A phenylalanine on a β-strand is the only aromatic residue at the site examined here, a patch of strands and loops on the chloroplastic ATP synthase epsilon chain of Cyanidioschyzon merolae. The binder is a helical minibinder of 70 residues.

Target sequence: MKMKIITPDGYVWDREIEEVILPSSTGQLGILAHHAPLLTALDIGVMRAKTAQGWVALVLFGGFAEVLNNQITILVNGAQEAHEIDLQHAQQEEAKALEQLQQAATPTAQIEARQNLAKWRARVQAVSFQI

Starting binder sequence: MSKEDEKTIEIIVEGIKEDVRKGNYDLSEGEVILLEKLLEVHFKFKSAGDNDTAEIVLEKFLNILKEAAQ

Structure prediction before any mutation:
Amino acid sequence: MKMKIITPDGYVWDREIEEVILPSSTGQLGILAHHAPLLTALDIGVMRAKTAQGWVALVLFGGFAEVLNNQITILVNGAQEAHEIDLQHAQQEEAKALEQLQQAATPTAQIEARQNLAKWRARVQAVSFQI
Amino acid sequence: MSKEDEKTIEIIVEGIKEDVRKGNYDLSEGEVILLEKLLEVHFKFKSAGDNDTAEIVLEKFLNILKEAAQ
């Protein structure tokens, strides 16, 4: 089945895949070929996709996925491939993001800090999924 | 996406939640979350100048509301 990821900044990921595991708002969602039509919200989290060359992992920064006609369309606010992530840097940024959340004084600052922490945690997690 | 767009999303989502409480929409909590995500994606693609994608996303949002209307 074909899968396409598109972001507003023009990032495109377009691959043939056998299986994908998505960070759905209701938990991990597995999709195989000929899955029934589906429209689902995506959280900030790790996507894993099985390609002909093996499993790959991407961080997704929230959005939605549509499954229709044996195709998956993913529209997300941002995406990053796990192989581009430096683990030690991501761990350092995760620690900084946690401190920023603990120091956030306003509701707006707390929301932004939680989202930033979720992004860095997803980056750390995505590296651990590399085989 | 601007602060004005974020405020517009909040107003729309709160209105949808109120209509669910009144019985005007048949929507689950998961469907309300999906509607909010669709609005966020719509405004982000619109802000980036991809009006075609933004319109497609808005269409999905409106179709869910239409089907949920009591």

All structures and effects on binding come from computation, and none is measured. Each design is made from, and compared with, the best one so far, called the parent. At the start, binder helix 2 lies across the site, from target Leu39, Thr40 and Ala41, past the aromatic Phe64, to the loop at Pro8. Helix 3 runs alongside and reaches target Phe64 and Glu66.

With the starting parent as the baseline, I33Y with K60V sharply lowers predicted affinity. Binder Ile33, on helix 2, only grazes target Ser25 and Ala41, whereas Lys60, on helix 3, rests against target Leu39 and Phe64 and forms a salt bridge with Glu66. Valine cannot supply that charge pair, and tyrosine adds bulk at the rim. Either could be responsible, since the mutant has no reliably modelled pose. Neither mutation is kept.

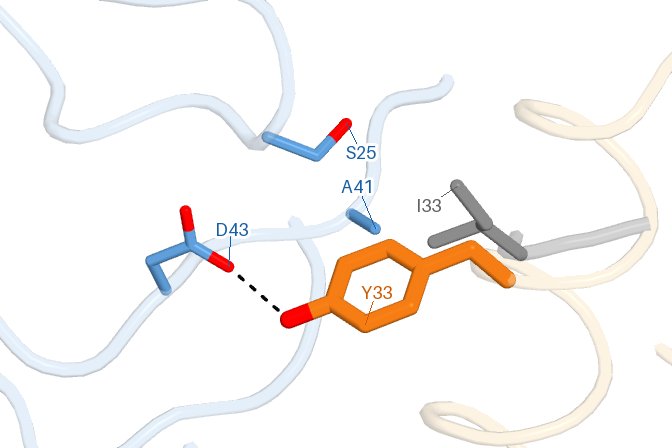
Binder mutation I33Y near target Ser25, Ala41 and Asp43, with the old side chain in gray, the new one in orange and target residues in blue. Only one of the repeated predictions is pictured each time, with dashes for its possible hydrogen bonds; the text counts only contacts that most of the models share.

Introduced into the parent, L38M produces a large gain in predicted binding. Binder Leu38, in the middle of helix 2, contacts target Phe64, and methionine keeps this contact while also reaching target Leu39. Nearby, binder Ile64 settles against target Leu39 and binder Lys60 leaves Phe64. The longer, unbranched side chain probably adapts better to this nonpolar strand surface. This design becomes the parent.

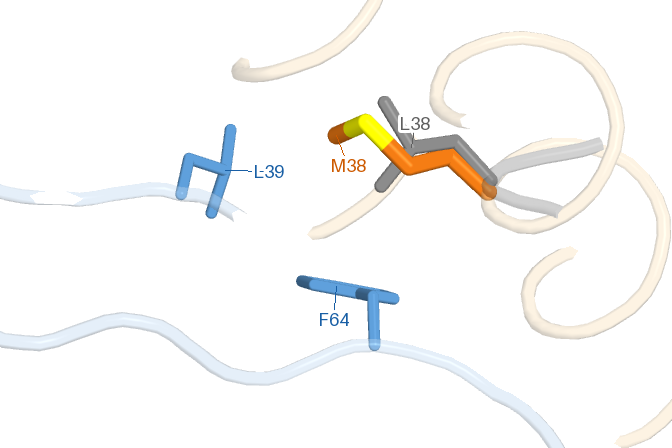
Binder mutation L38M with target Leu39 and Phe64.

Computed against the parent, V41L is essentially flat for binding. Binder Val41, on helix 2, sits on target Gly63 and Phe64. Leucine extends to target Pro8, Leu75, Val76 and Asn77 as well, and binder Lys44 gains a contact with Pro8 and a hydrogen bond to Asn77. There seems to be room for a larger aliphatic residue, but the contacts do not explain why filling it brings no benefit. Val41 stays.

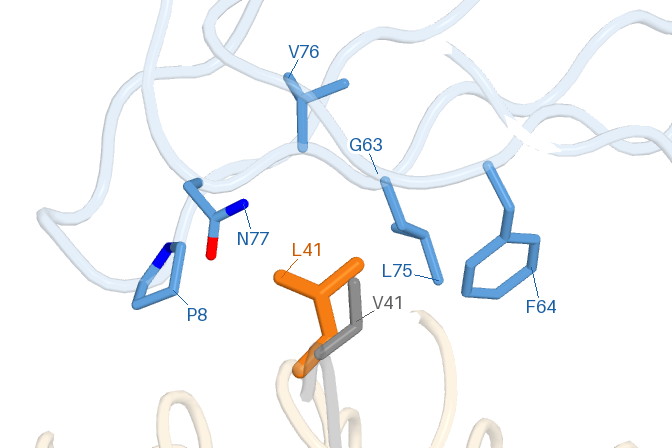
Binder mutation V41L among target Pro8, Gly63, Phe64, Leu75, Val76 and Asn77.

T53V appears to have no effect on modelled binding. Binder Thr53, on helix 3, is only just within reach of target Leu75. Exchanging its hydroxyl for a methyl group firms up that nonpolar contact, while binder Ile64 loses touch with target Leu39. The changes may offset each other, or the position may be too peripheral to matter. The parent is retained.

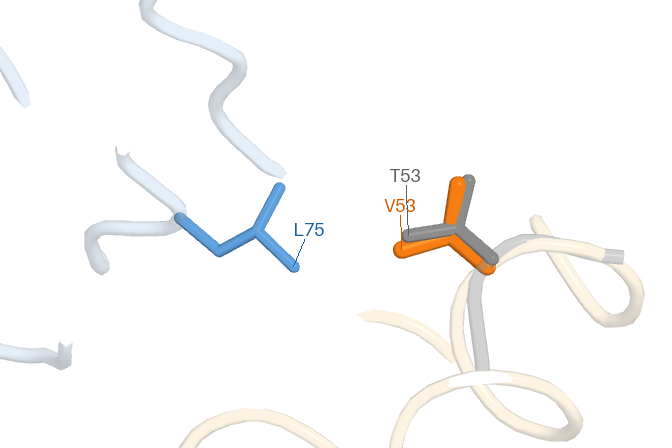
Binder mutation T53V beside target Leu75.

Relative to the parent, M38A with A48K greatly lowers predicted affinity. Where binder Met38 covers target Leu39 and Phe64, alanine scarcely reaches Phe64. Farther along helix 2, Lys48 keeps the contact of Ala48 with target Pro8 and adds a salt bridge to Asp9. Binder Lys44 and Lys60 also pick up contacts with target Pro8 and Phe64, respectively. Lost methionine packing is the likelier cause of the decline, although the pair does not isolate it. Both mutations are dropped.

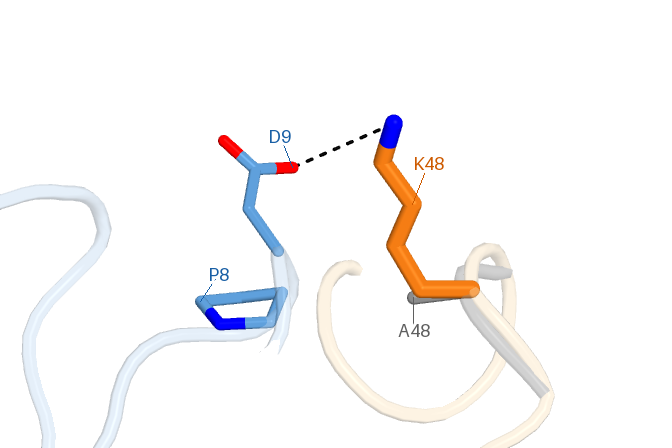
Binder mutation A48K with target Pro8 and Asp9.

Introduced into the parent, T53Y produces no net change in predicted binding. Tyrosine turns the glancing contact of binder Thr53 with target Leu75 into packing against both Ile6 and Leu75, and binder Lys44 comes to rest on target Pro8. Since threonine, valine and tyrosine rank alike, covering this edge of the strands seems to contribute little. Thr53 is retained.

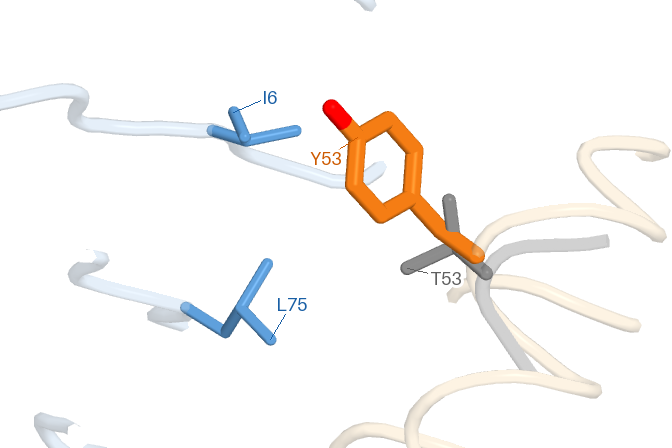
Binder mutation T53Y with target Ile6 and Leu75.

Computed against the parent, F45A with I64Q is strongly negative for binding. Binder Phe45, on helix 2, lays its ring over target Ile6, Thr7 and Pro8, and binder Ile64, on helix 3, touches target Leu39. The mutant cannot be placed on the target with confidence. Removing the ring plausibly leaves a gap, and glutamine is a poorer partner for leucine, but their shares of the loss cannot be separated. The parent stands.

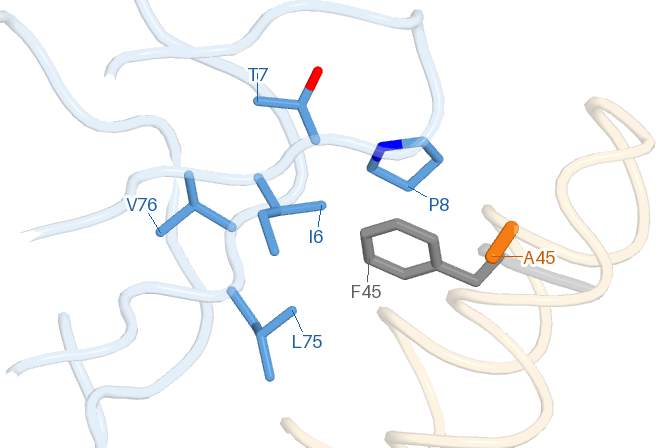
Binder mutation F45A with target Ile6, Thr7, Pro8, Leu75 and Val76.

A48W appears to impair modelled binding severely. Binder Ala48 fits its methyl group against target Pro8, whereas the tryptophan variant yields no dependable pose from which to read contacts. The large, rigid indole may be hard to accommodate where helix 2 meets this loop. The mutation is not carried forward.

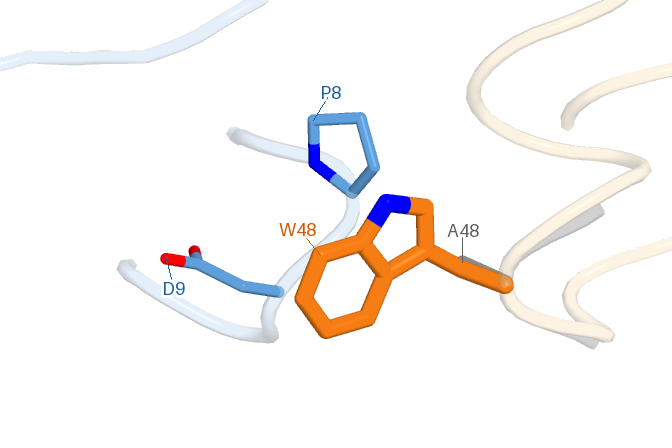
Binder mutation A48W beside target Pro8 and Asp9.

With the parent as the baseline, L34N with K37I markedly lowers predicted affinity. On helix 2, binder Leu34 nestles against target Leu39, Thr40 and Ala41, while Lys37 leans on target Ala41 and forms a salt bridge with Asp43. Asparagine would bring a polar amide to a largely nonpolar patch, and isoleucine cannot pair with aspartate. Both are plausible costs, but the placement of the mutant is too uncertain to tell them apart. Neither mutation is kept.

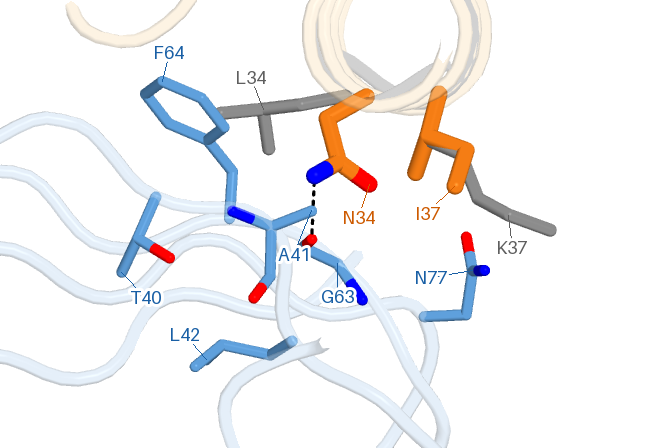
Binder mutations L34N and K37I, with the old binder laid onto the new pose, near target Thr40, Ala41, Leu42, Gly63, Phe64 and Asn77.

Introduced into the parent, K37N produces a gain in predicted binding. The binder gives up the lysine's contacts with target Ala41 and Asp43. In their place, Asn37 lies against target Gly63 and hydrogen-bonds to the backbone of Leu42 and Gly63. Binder Lys44 also gains target Pro8, while Met38 loses target Leu39. A short amide suits the exposed backbone of loops, and these bonds are probably worth more than a salt bridge made by a flexible lysine. This design, which also carries L38M, becomes the parent.

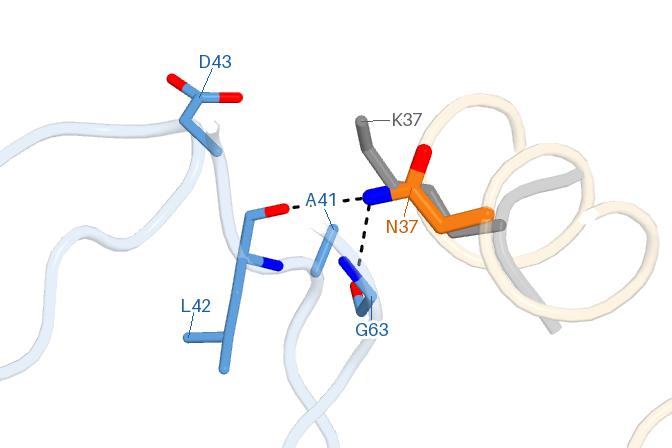
Binder mutation K37N with target Ala41, Leu42, Asp43 and Gly63.

Computed against the parent, I33H with A48F is about flat for binding. Unlike the marginal binder Ile33, histidine sits against target Ala41 and hydrogen-bonds to Asp43. Binder Phe48 extends the alanine's contact from target Pro8 to Asp9, and binder Lys44 parts from target Asn77. Position 48 can therefore hold an aromatic ring smaller than tryptophan's, at least in this background, though one mutation could be masking a cost of the other. The parent is unchanged.

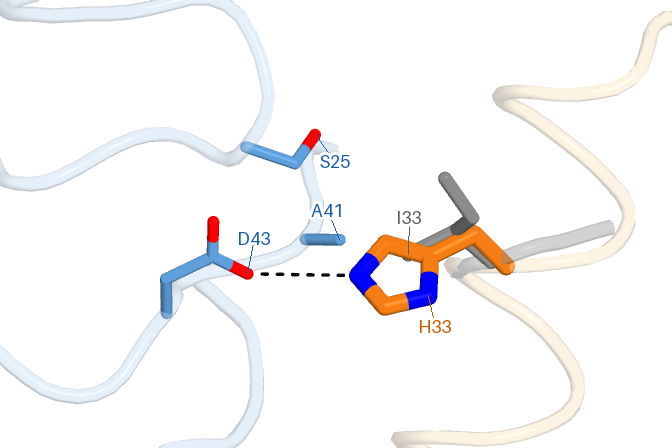
Binder mutation I33H near target Ser25, Ala41 and Asp43.

V41D appears to impair predicted binding greatly. In this parent, binder Val41 lies against target Phe64 and Leu75, and with aspartate no trustworthy complex emerges. Burying a carboxylate between those nonpolar side chains would strip it of water without offering a counter-charge, which would explain why leucine is tolerated here and aspartate is not. Val41 is kept.

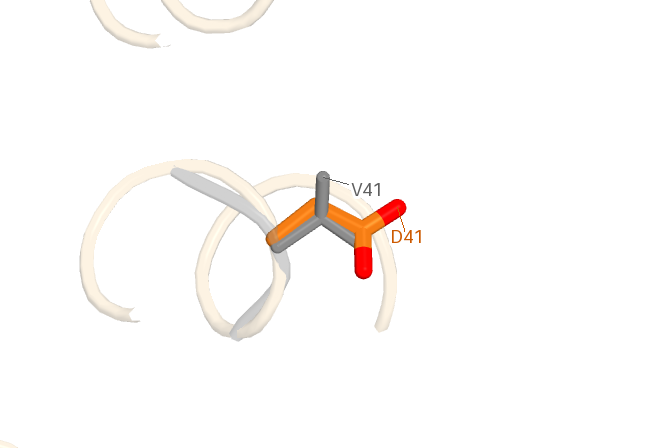
Binder mutation V41D, with the old binder laid onto the new pose and no target residue close enough to be drawn.

Compared with the parent, V57I keeps predicted affinity near baseline. Binder Val57, on helix 3, touches target Phe64, and isoleucine also reaches Leu75. Around it, binder Met38 regains target Leu39, Lys60 packs against target Glu66, and Val41 trades target Phe64 for Val76. The extra carbon seems to redistribute the packing without improving it, and the mutation is set aside.

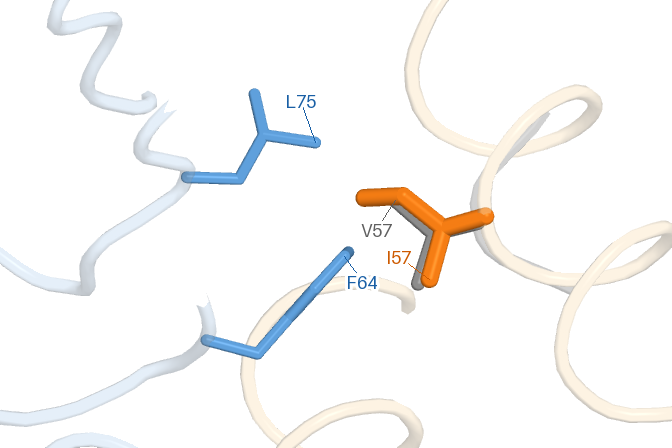
Binder mutation V57I with target Phe64 and Leu75.

Introduced together into the parent, E40Y and K44N produce a slight gain in predicted binding. On helix 2, binder Glu40 and Lys44 both lie against target Asn77. After mutation, Tyr40 only brushes it, while Asn44 hydrogen-bonds to it and preserves the lysine's contact with target Pro8. Binder Met38 takes over from Ile64 against target Leu39. The new hydrogen bond may help, but neither mutation is tested alone, and a similar bond from Lys44 accompanies no gain in the V41L design. Both mutations enter the parent.

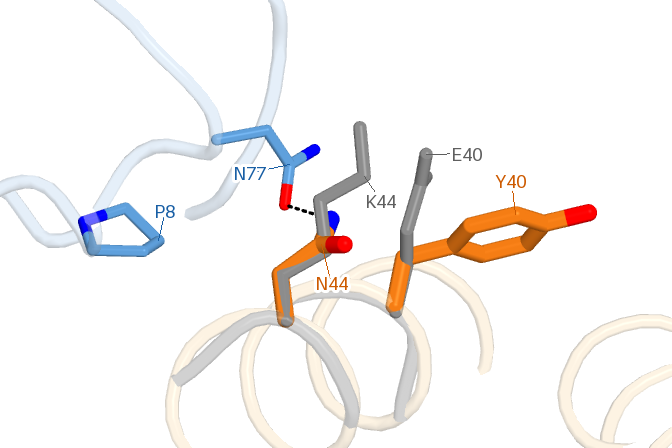
Binder mutations K44N and E40Y with target Pro8 and Asn77.

Computed against the parent, N37H is flat for binding. Like binder Asn37, histidine rests on target Gly63 and hydrogen-bonds to the backbone of Leu42. It gives up the bond to Gly63, but forms one to target Asp43 and contacts Ala41. Binder Leu34 loses target Phe64, and binder Ile64 replaces Met38 against target Leu39. The shared backbone bond may be why the two residues serve about equally well. Asn37 stays.

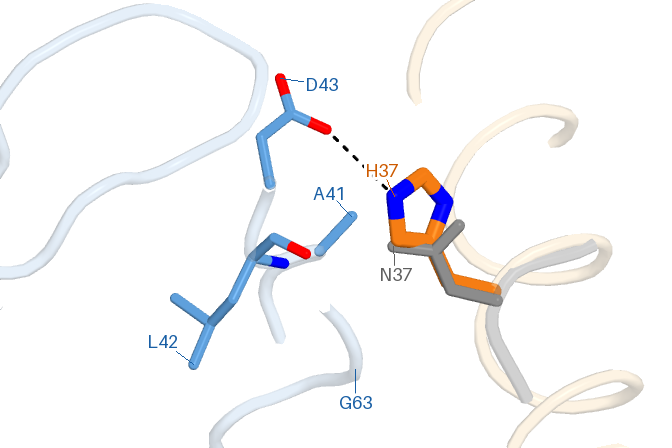
Binder mutation N37H with target Ala41, Leu42, Asp43 and Gly63.

The best design overall carries K37N, L38M, E40Y and K44N. It is predicted to bind far better than the starting binder, and its interface is modelled with confidence.

Final binder sequence: MSKEDEKTIEIIVEGIKEDVRKGNYDLSEGEVILLENMLYVHFNFKSAGDNDTAEIVLEKFLNILKEAAQ

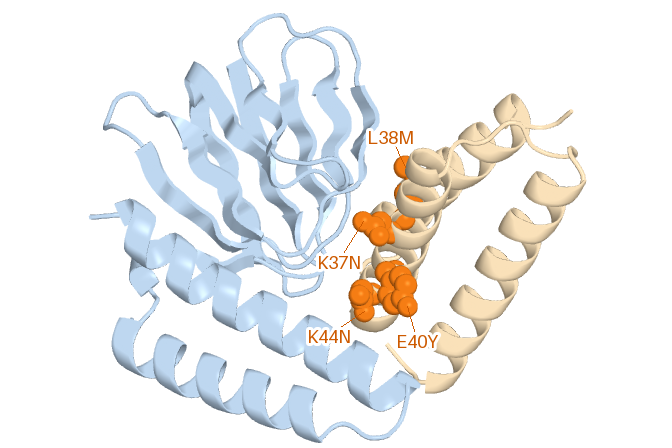
The whole final complex, with the target in pale blue, the binder in pale orange and side chains that differ from the start as orange spheres.

Against this target, the predictions favor a nonpolar stripe along binder helix 2. Leu34 covers target Leu39, Thr40, Ala41 and Phe64, and Met38 spans target Leu39 and Phe64. Val41 meets target Phe64 and Leu75, while Phe45 lies over target Ile6, Thr7, Pro8 and Leu75. Single mutations support methionine over leucine at binder position 38 and an aliphatic residue at 41. The case for keeping Leu34, Phe45 and the salt bridge from binder Lys60 to target Glu66 rests on paired mutations and is less certain.

Beside the stripe, the predictions favor compact hydrogen-bonding side chains on the binder: asparagine or histidine at 37, facing the target backbone at Leu42, and more tentatively asparagine at 44, facing target Asn77 and tested only with Tyr40. Alanine suffices at binder position 48. The predictions disfavor tryptophan there, aspartate at 41, and designs that shrink the stripe's side chains or make them polar. Extra packing from binder positions 53 and 57 is tolerated but brings no expected gain in affinity.